# Editing a nanobody against a NifU family protein

The starting design was a 119-residue nanobody (VHH), modelled against a site made up mostly of strands on a NifU family protein.

Target sequence: MPQKAGDNREILKTVLKGIEKFNDLRAPEARAQLVEFREGKILVRFSGQMCFSCGVFDYFEDLLYEIRDLGIKVEIKDFRRESEDCYLVLYKI

Starting design: QVKLQESGGGLVQPGGSLRLSCASSVPLSKLDLLGWYRQAPGKQRELVAGISSQGNTFYADSVKGRFTISRDDAKNTVFLQMNSLTTEDTAVYYCNALDIRGLRFSGYWGQGTQVTVSS

Here is the predicted structure of the unmutated complex.
Amino acid sequence: MPQKAGDNREILKTVLKGIEKFNDLRAPEARAQLVEFREGKILVRFSGQMCFSCGVFDYFEDLLYEIRDLGIKVEIKDFRRESEDCYLVLYKI
Amino acid sequence: QVKLQESGGGLVQPGGSLRLSCASSVPLSKLDLLGWYRQAPGKQRELVAGISSQGNTFYADSVKGRFTISRDDAKNTVFLQMNSLTTEDTAVYYCNALDIRGLRFSGYWGQGTQVTVSS
């Protein structure tokens, strides 16, 4: 299905809103930052005290549910620890 | 195989500047995320700066306003301009590239370049 540039921009706005809500709710222990959005792939950088916890995946899921609550069906596809205080997470629409 | 080669490190006095370069063996357009990390003696490796394929940049809090990451796709090169250097910036600086293949991360590292800030 071809997708108009306007649809991608509306999806991007919604993803950014989800990230903003996540950051508001999880500060100061967690911060999420959009790294890249293209072709249904959403790359997010997580940082903060969350990176040293046993429950780090729960933070990735918290953002997942914020975005789903806004109406975008997403999945976590991969994640990795990039540095001591940083995770990268790949979400897919 | 992505190969990354850093250059531009050296000895500099506090308050000085350096520009690091990272040459890629592949076009930068084939890489999803490019970045600089550093490791000081006795410390863990930490993110310094990153730049996405769409031009989004991000920086460690400790270097914001002093360091600038950039890319030159025609030269397959990523740069780190480091201004207002202090002794706390002394470290080996590593270039890193990341691509996403089959919805999985693949990462590549350079060998590093030493930056020493000393009076």

All structures and changes in binding described here were computed, and none was measured in a laboratory. Residues are numbered sequentially along each chain, not by an antibody scheme.

The binder's CDR2 lay along target residues Gln33 to Phe37, with hydrogen bonds from Ser52, Ser53, Gln54 and Asn56 and packing from Phe58. In CDR1, Leu33 touched target Val35 and Leu88, while Asp32 sat near target Glu36. CDR3 residues Leu98, Ile100, Leu103 and Phe105 covered a patch of mixed hydrophobic and charged character around target Leu90. The framework reached target Arg31, Arg45, Glu82 and Glu84. Each edit was made on the best design so far, called the template.

## L33V

When L33V was introduced, the predicted complex was far weaker than with the starting design. Leu33 in CDR1 had rested against target Val35 and Leu88, and the valine design could not be placed reliably. Valine is also hydrophobic but is shorter and branches nearer the backbone, so it may have failed to reach that surface.

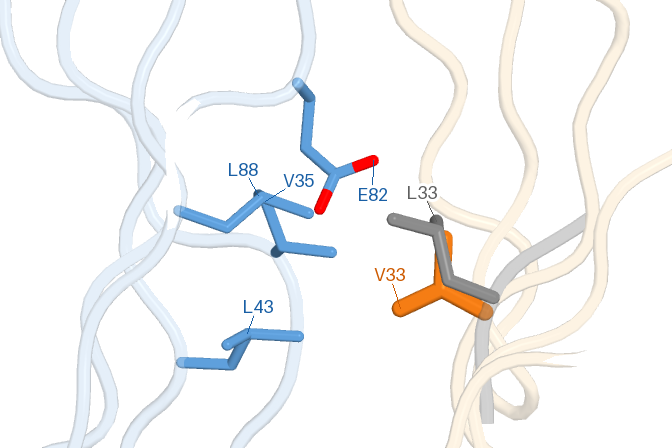
L33V, with the old side chain in gray, the new one in orange, and target Val35, Leu43, Glu82 and Leu88 in blue. Dashes in these pictures mark polar contacts in a single prediction; some don't hold up in repeat predictions, and the text doesn't count them.

## I100E

Carrying I100E, the binder was severely impaired in predicted binding relative to the template. Ile100 in CDR3 had lain against target Leu90, and no dependable pose emerged with glutamate. A likely cause was the cost of stripping water from a carboxylate to set it against a leucine.

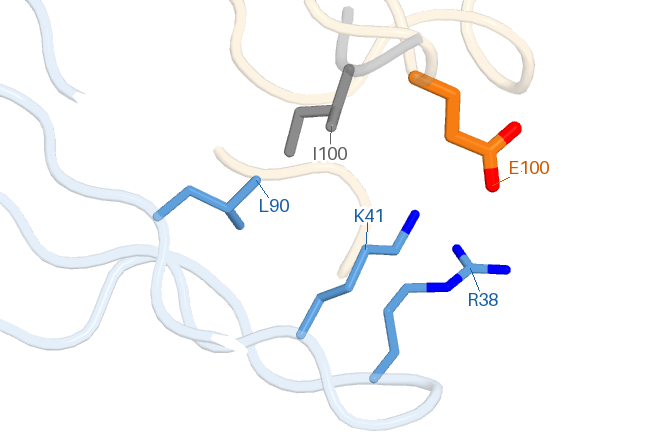
I100E laid onto the earlier design's pose, with target Arg38, Lys41 and Leu90.

## R104E

R104E was predicted to weaken binding, so the starting design remained the template. Arg104 in CDR3 had only grazed target Asp78, yet the glutamate design had no well-defined placement. Charges act beyond direct contact, and the reversal may have turned an attraction to Asp78 into repulsion.

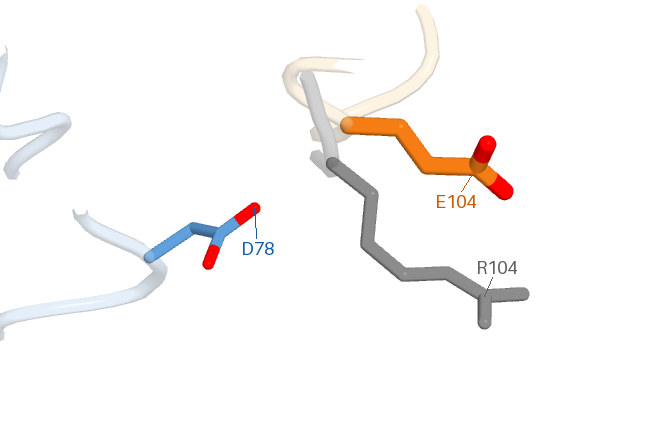
R104E beside target Asp78.

## F58Y

The F58Y design was predicted to engage the target far more strongly than the template did. Phe58 in CDR2 had touched target Gln33, Val35 and Arg45, and of these tyrosine kept Arg45. In the framework, Tyr37 moved its hydrogen bond to the backbone of target Glu82, and Leu47 gained contact with that glutamate.

A ring bearing a hydroxyl may have suited the polar surroundings of Arg45 and let the binder settle differently, although the contacts did not fully explain so large a gain. F58Y was carried forward in the new template.

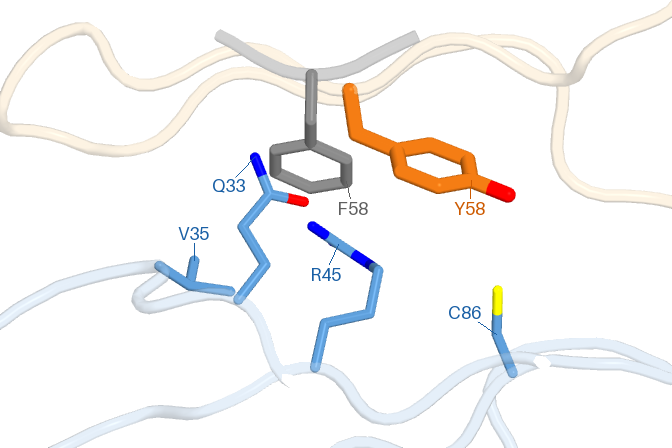
F58Y with target Gln33, Val35, Arg45 and Cys86.

## Q54R

The binder with Q54R was a much weaker predicted hit than the F58Y template. Gln54 in CDR2 had leaned on target Glu36 and hydrogen-bonded to the backbone of target Phe37, while the arginine design gave no trustworthy pose. Arginine could in principle pair with Glu36, but its length, or its charge near target Arg38, may have prevented a fit.

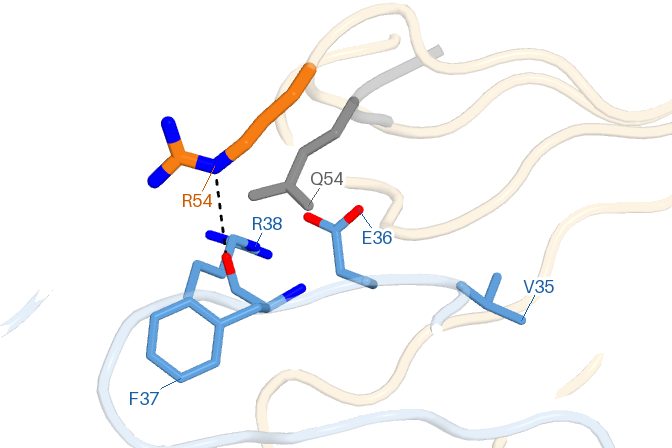
Q54R with target Val35, Glu36, Phe37 and Arg38.

## D32N

With D32N in place, the modelled complex was about as tight as before, and the edit was not kept. In the template, binder Asp32 had sat near the like charge of target Glu36 while forming a salt bridge with target Arg38. Asparagine hydrogen-bonded to Glu36 instead, and binder Ser53, Ile100 and Arg104 gave up some contact. Relief from repulsion plausibly offset these losses and that of the salt bridge.

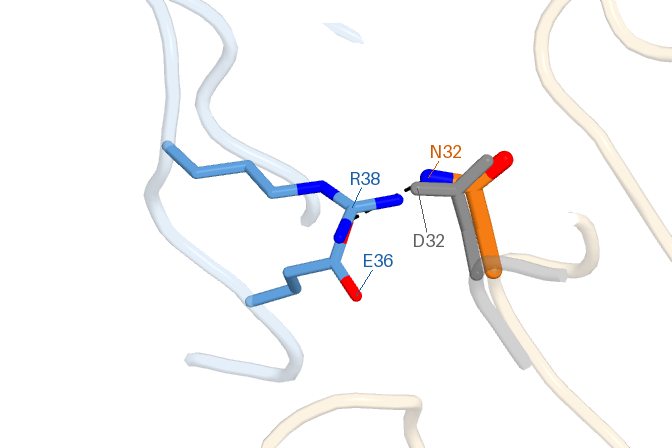
D32N with target Glu36 and Arg38.

## F105A

Carrying F105A, the binder was expected to bind far less well than the template. Phe105 in CDR3 had nestled among target Leu43, Asp78, Phe79, Arg80, Leu88, Val89 and Leu90, with its backbone hydrogen-bonded to Asp78. The alanine design could not be positioned with confidence. A methyl group covers little of the surface that a phenyl ring does, which suggested that the ring had anchored the loop.

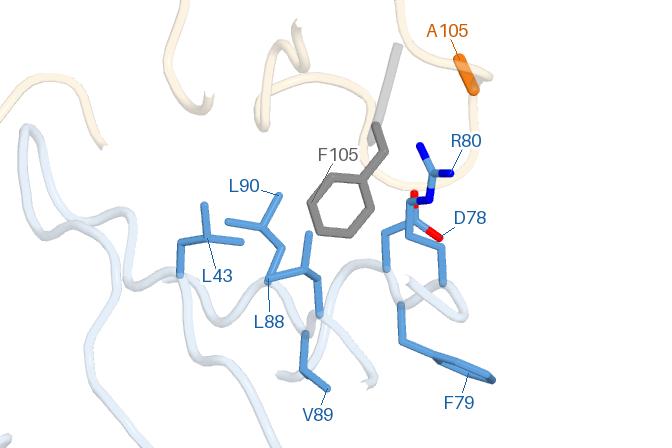
F105A laid onto the earlier design's pose, with target residues including Leu43, Asp78, Arg80, Leu88 and Leu90.

## L103N

In the computational screen, L103N was predicted to leave binding essentially unchanged, and the template stood. Leu103 in CDR3 had lain against target Lys41 and Lys92. Asparagine touched target Lys77 and Lys92 and hydrogen-bonded to the latter, while binder Arg104 lost its packing against target Asp78. Lysine offers both a hydrocarbon stem and a charged tip, so a polar contact may have stood in for a nonpolar one.

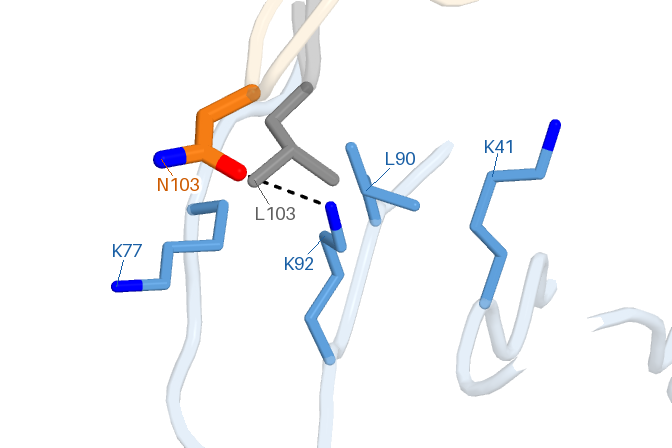
L103N with target Lys41, Lys77, Leu90 and Lys92.

## Q54A

The Q54A design engaged the target about as strongly as the template in the prediction, and was not adopted. Alanine scarcely reached target Glu36 and lacked glutamine's hydrogen bond to target Phe37. The backbone of binder Ser53 also lost its bond to Glu36. These contacts appeared dispensable, so the earlier Q54R result probably reflected what arginine brought more than what it displaced.

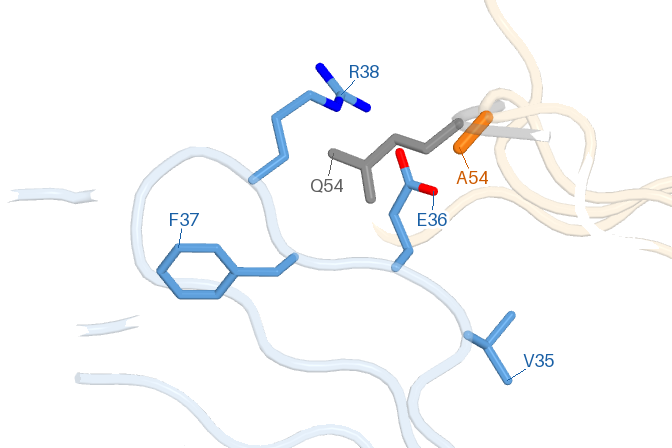
Q54A with target Val35, Glu36, Phe37 and Arg38.

## Y58V

The binder with Y58V was computed to be a weaker hit than the template, so tyrosine stayed. Valine still touched target Arg45, and the contacts alone did not account for the decline. A flat aromatic ring can offer arginine a broader surface and a cation–π attraction, which may be what valine lacked.

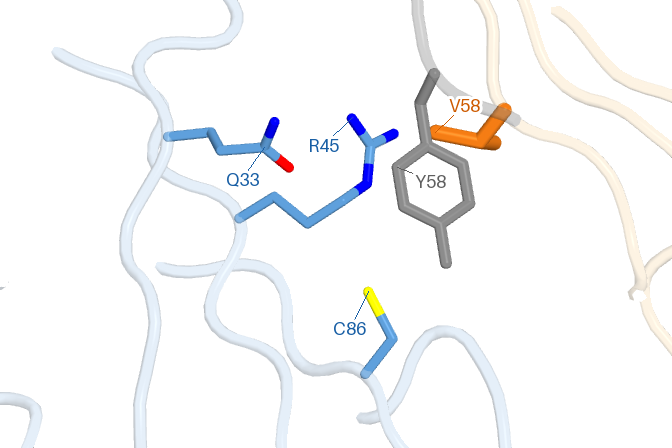
Y58V with target Gln33, Arg45 and Cys86.

## L103S

When L103S was introduced, the modelled complex became far weaker. Serine touched target Lys77 but gave up leucine's contacts with target Lys41 and Lys92. Binder Arg104 and Phe105 lost packing against target Asp78 and Val89, respectively, and a new salt bridge from binder Asp32 to target Lys41 did not compensate. Since asparagine had been tolerated, the likely problem was serine's short reach more than its polarity.

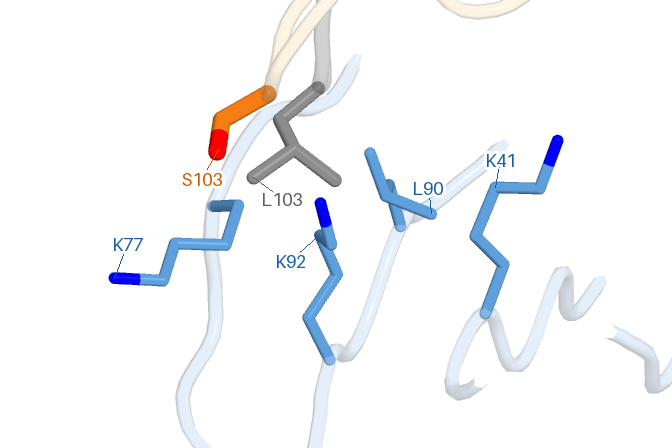
L103S with target Lys41, Lys77, Leu90 and Lys92.

## L33Y

With L33Y, the binder was greatly impaired in computed binding compared with the template. Binder Leu33 had been in contact with target Leu88, and the tyrosine design found no convincing pose. The larger, more polar ring may have crowded the site. Together with L33V, this pointed to a position that needed something close to leucine's size and shape.

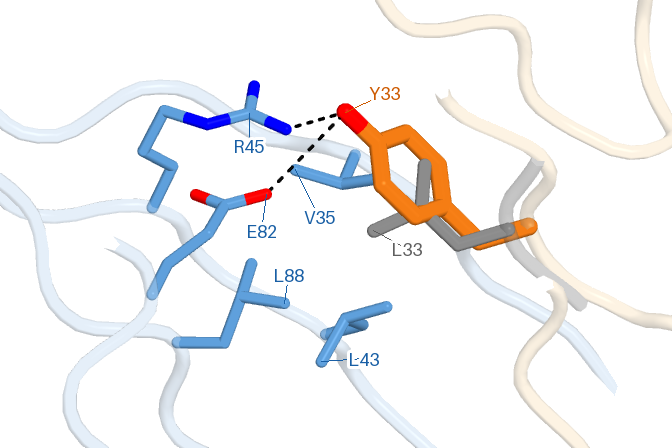
L33Y with target Val35, Leu43, Arg45, Glu82 and Leu88.

## N56V

N56V was predicted to strengthen binding. Asn56 in CDR2 had hydrogen-bonded to the backbone of target Val35, and valine packed against that same residue instead. A hydrogen bond at an interface often only replaces one made with water, so covering a hydrophobic side chain may have been worth more. The edit was kept, making F58Y/N56V the template.

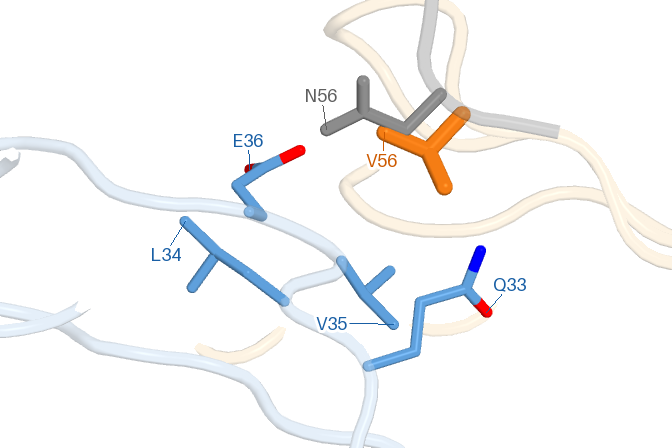
N56V with target Gln33, Leu34, Val35 and Glu36.

## S52R

The S52R design was modelled as engaging the target far less strongly than the new template did. Ser52 in CDR2 had sat against target Val35 and hydrogen-bonded to its backbone. With arginine, the binder's placement was uncertain. A serine so close to the target strand probably left no room for a long, charged replacement.

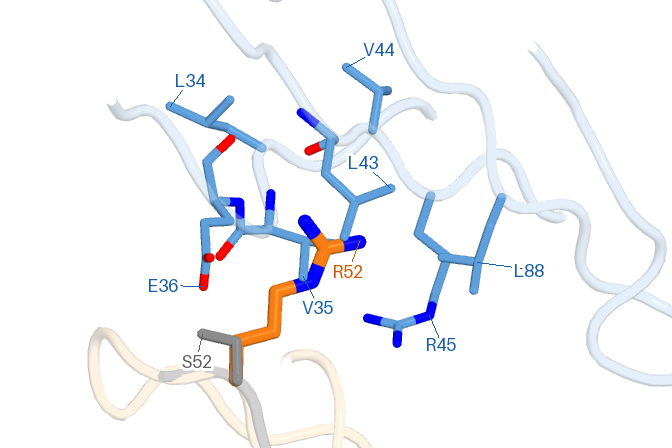
S52R laid onto the earlier design's pose, with target residues including Val35, Glu36, Leu43 and Arg45.

## R104H

The binder with R104H was a predicted hit comparable to the template, and arginine was retained. Histidine rested against target Asp78, as binder Arg104 did in this template. Because histidine is mostly uncharged at neutral pH, a full positive charge seemed unnecessary here.

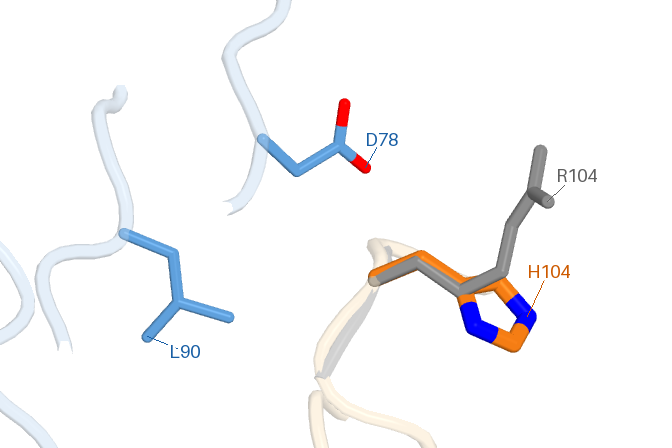
R104H with target Asp78 and Leu90.

## Q54R on the F58Y/N56V template

When Q54R was introduced into this template, the predicted complex was again far weaker. Binder Gln54 had still contacted target Glu36 and the Phe37 backbone, and arginine again left the pose unresolved. The nearby valine at binder position 56 had evidently made arginine no easier to accommodate.

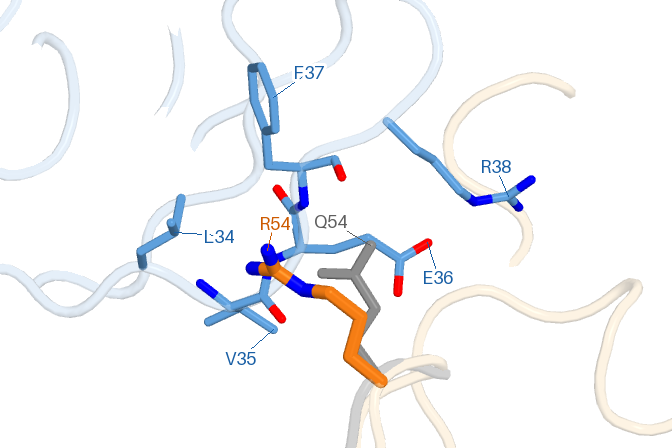
Q54R laid onto the earlier design's pose, with target Leu34 through Arg38.

## G107D

Carrying G107D, the binder fell below the template in predicted binding. Gly107 in CDR3 had made no consistent contact with the target. Aspartate formed a salt bridge with target Arg80, and the backbone of binder Ser29 gained a hydrogen bond to target Arg38. However, binder Leu98 and Arg104 lost their packing against target Arg80 and Asp78, and binder Ser53 lost its backbone bond to target Glu36. The new bridge may have drawn Arg80 away from Leu98, or the loop may have needed glycine's flexibility.

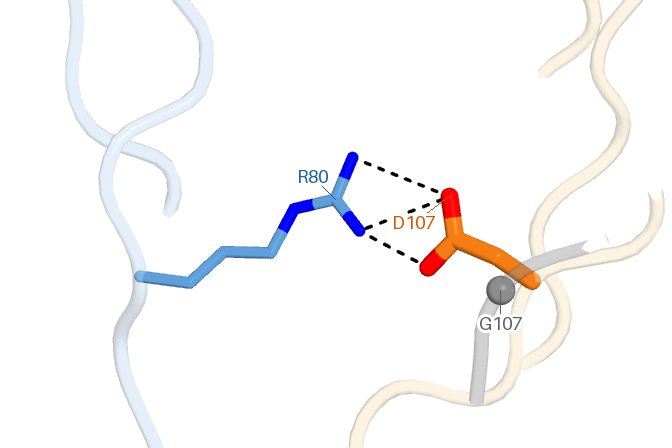
G107D beside target Arg80.

## R104E on the F58Y/N56V template

On this template, R104E was predicted to weaken binding sharply, and it was not kept. Where arginine had packed against target Asp78, glutamate only brushed that residue and target Leu90. Binder Leu98 lost contact with target Arg80, although binder Leu33 gained contact with target Val35. With histidine tolerated and glutamate unfavorable on both templates, repulsion from Asp78 was the simplest reading.

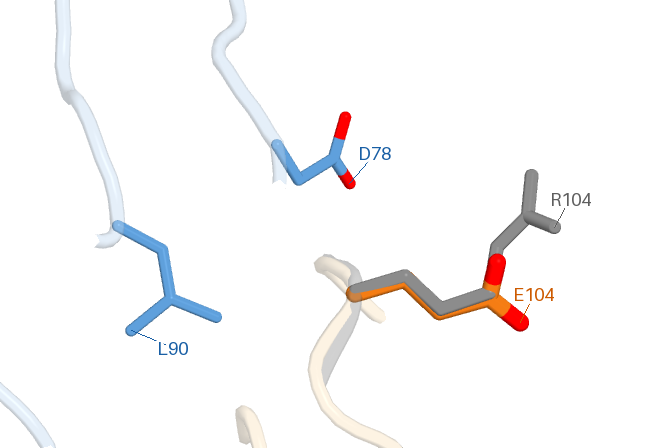
R104E with target Asp78 and Leu90.

## The final design and what the target favored

The best design was F58Y/N56V, which was predicted to bind far better than the starting design. Confidence in its modelled interface was moderate.

Final design: QVKLQESGGGLVQPGGSLRLSCASSVPLSKLDLLGWYRQAPGKQRELVAGISSQGVTYYADSVKGRFTISRDDAKNTVFLQMNSLTTEDTAVYYCNALDIRGLRFSGYWGQGTQVTVSS

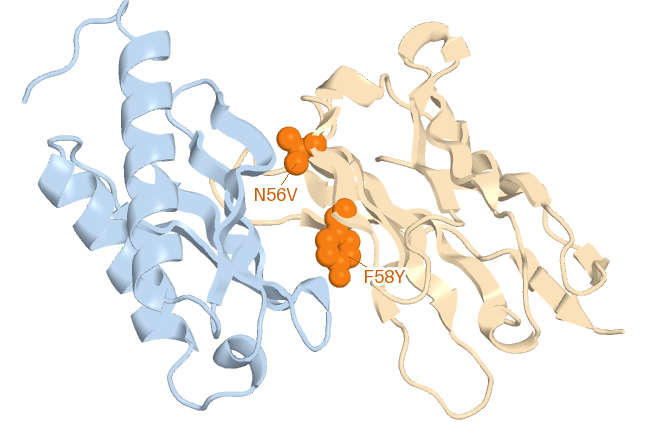
The whole final complex, with the target in pale blue, the binder in pale orange and the side chains changed by F58Y/N56V as orange spheres.

The predictions favored a binder that covered the hydrophobic residues of the target's strands with closely fitting side chains. In the binder, that meant a large ring at Phe105, a nonpolar residue at Ile100 over target Leu90, and leucine at position 33 against target Leu88. In CDR2, they favored a small serine at 52 and a hydrophobic valine at 56, both against target Val35. At 58, tyrosine was preferred to phenylalanine or valine, and in the final design it lay against target Arg45 and Cys86.

Other binder positions allowed some choice: aspartate or asparagine at 32, glutamine or alanine at 54, arginine or histidine at 104, and leucine or asparagine at 103, both of which reached target Lys92. The predictions went against arginine at 52 or 54, glutamate at 100 or 104, valine or tyrosine at 33, and very small side chains at 103 or 105. They also favored keeping glycine at 107, where an added salt bridge came with the loss of existing packing.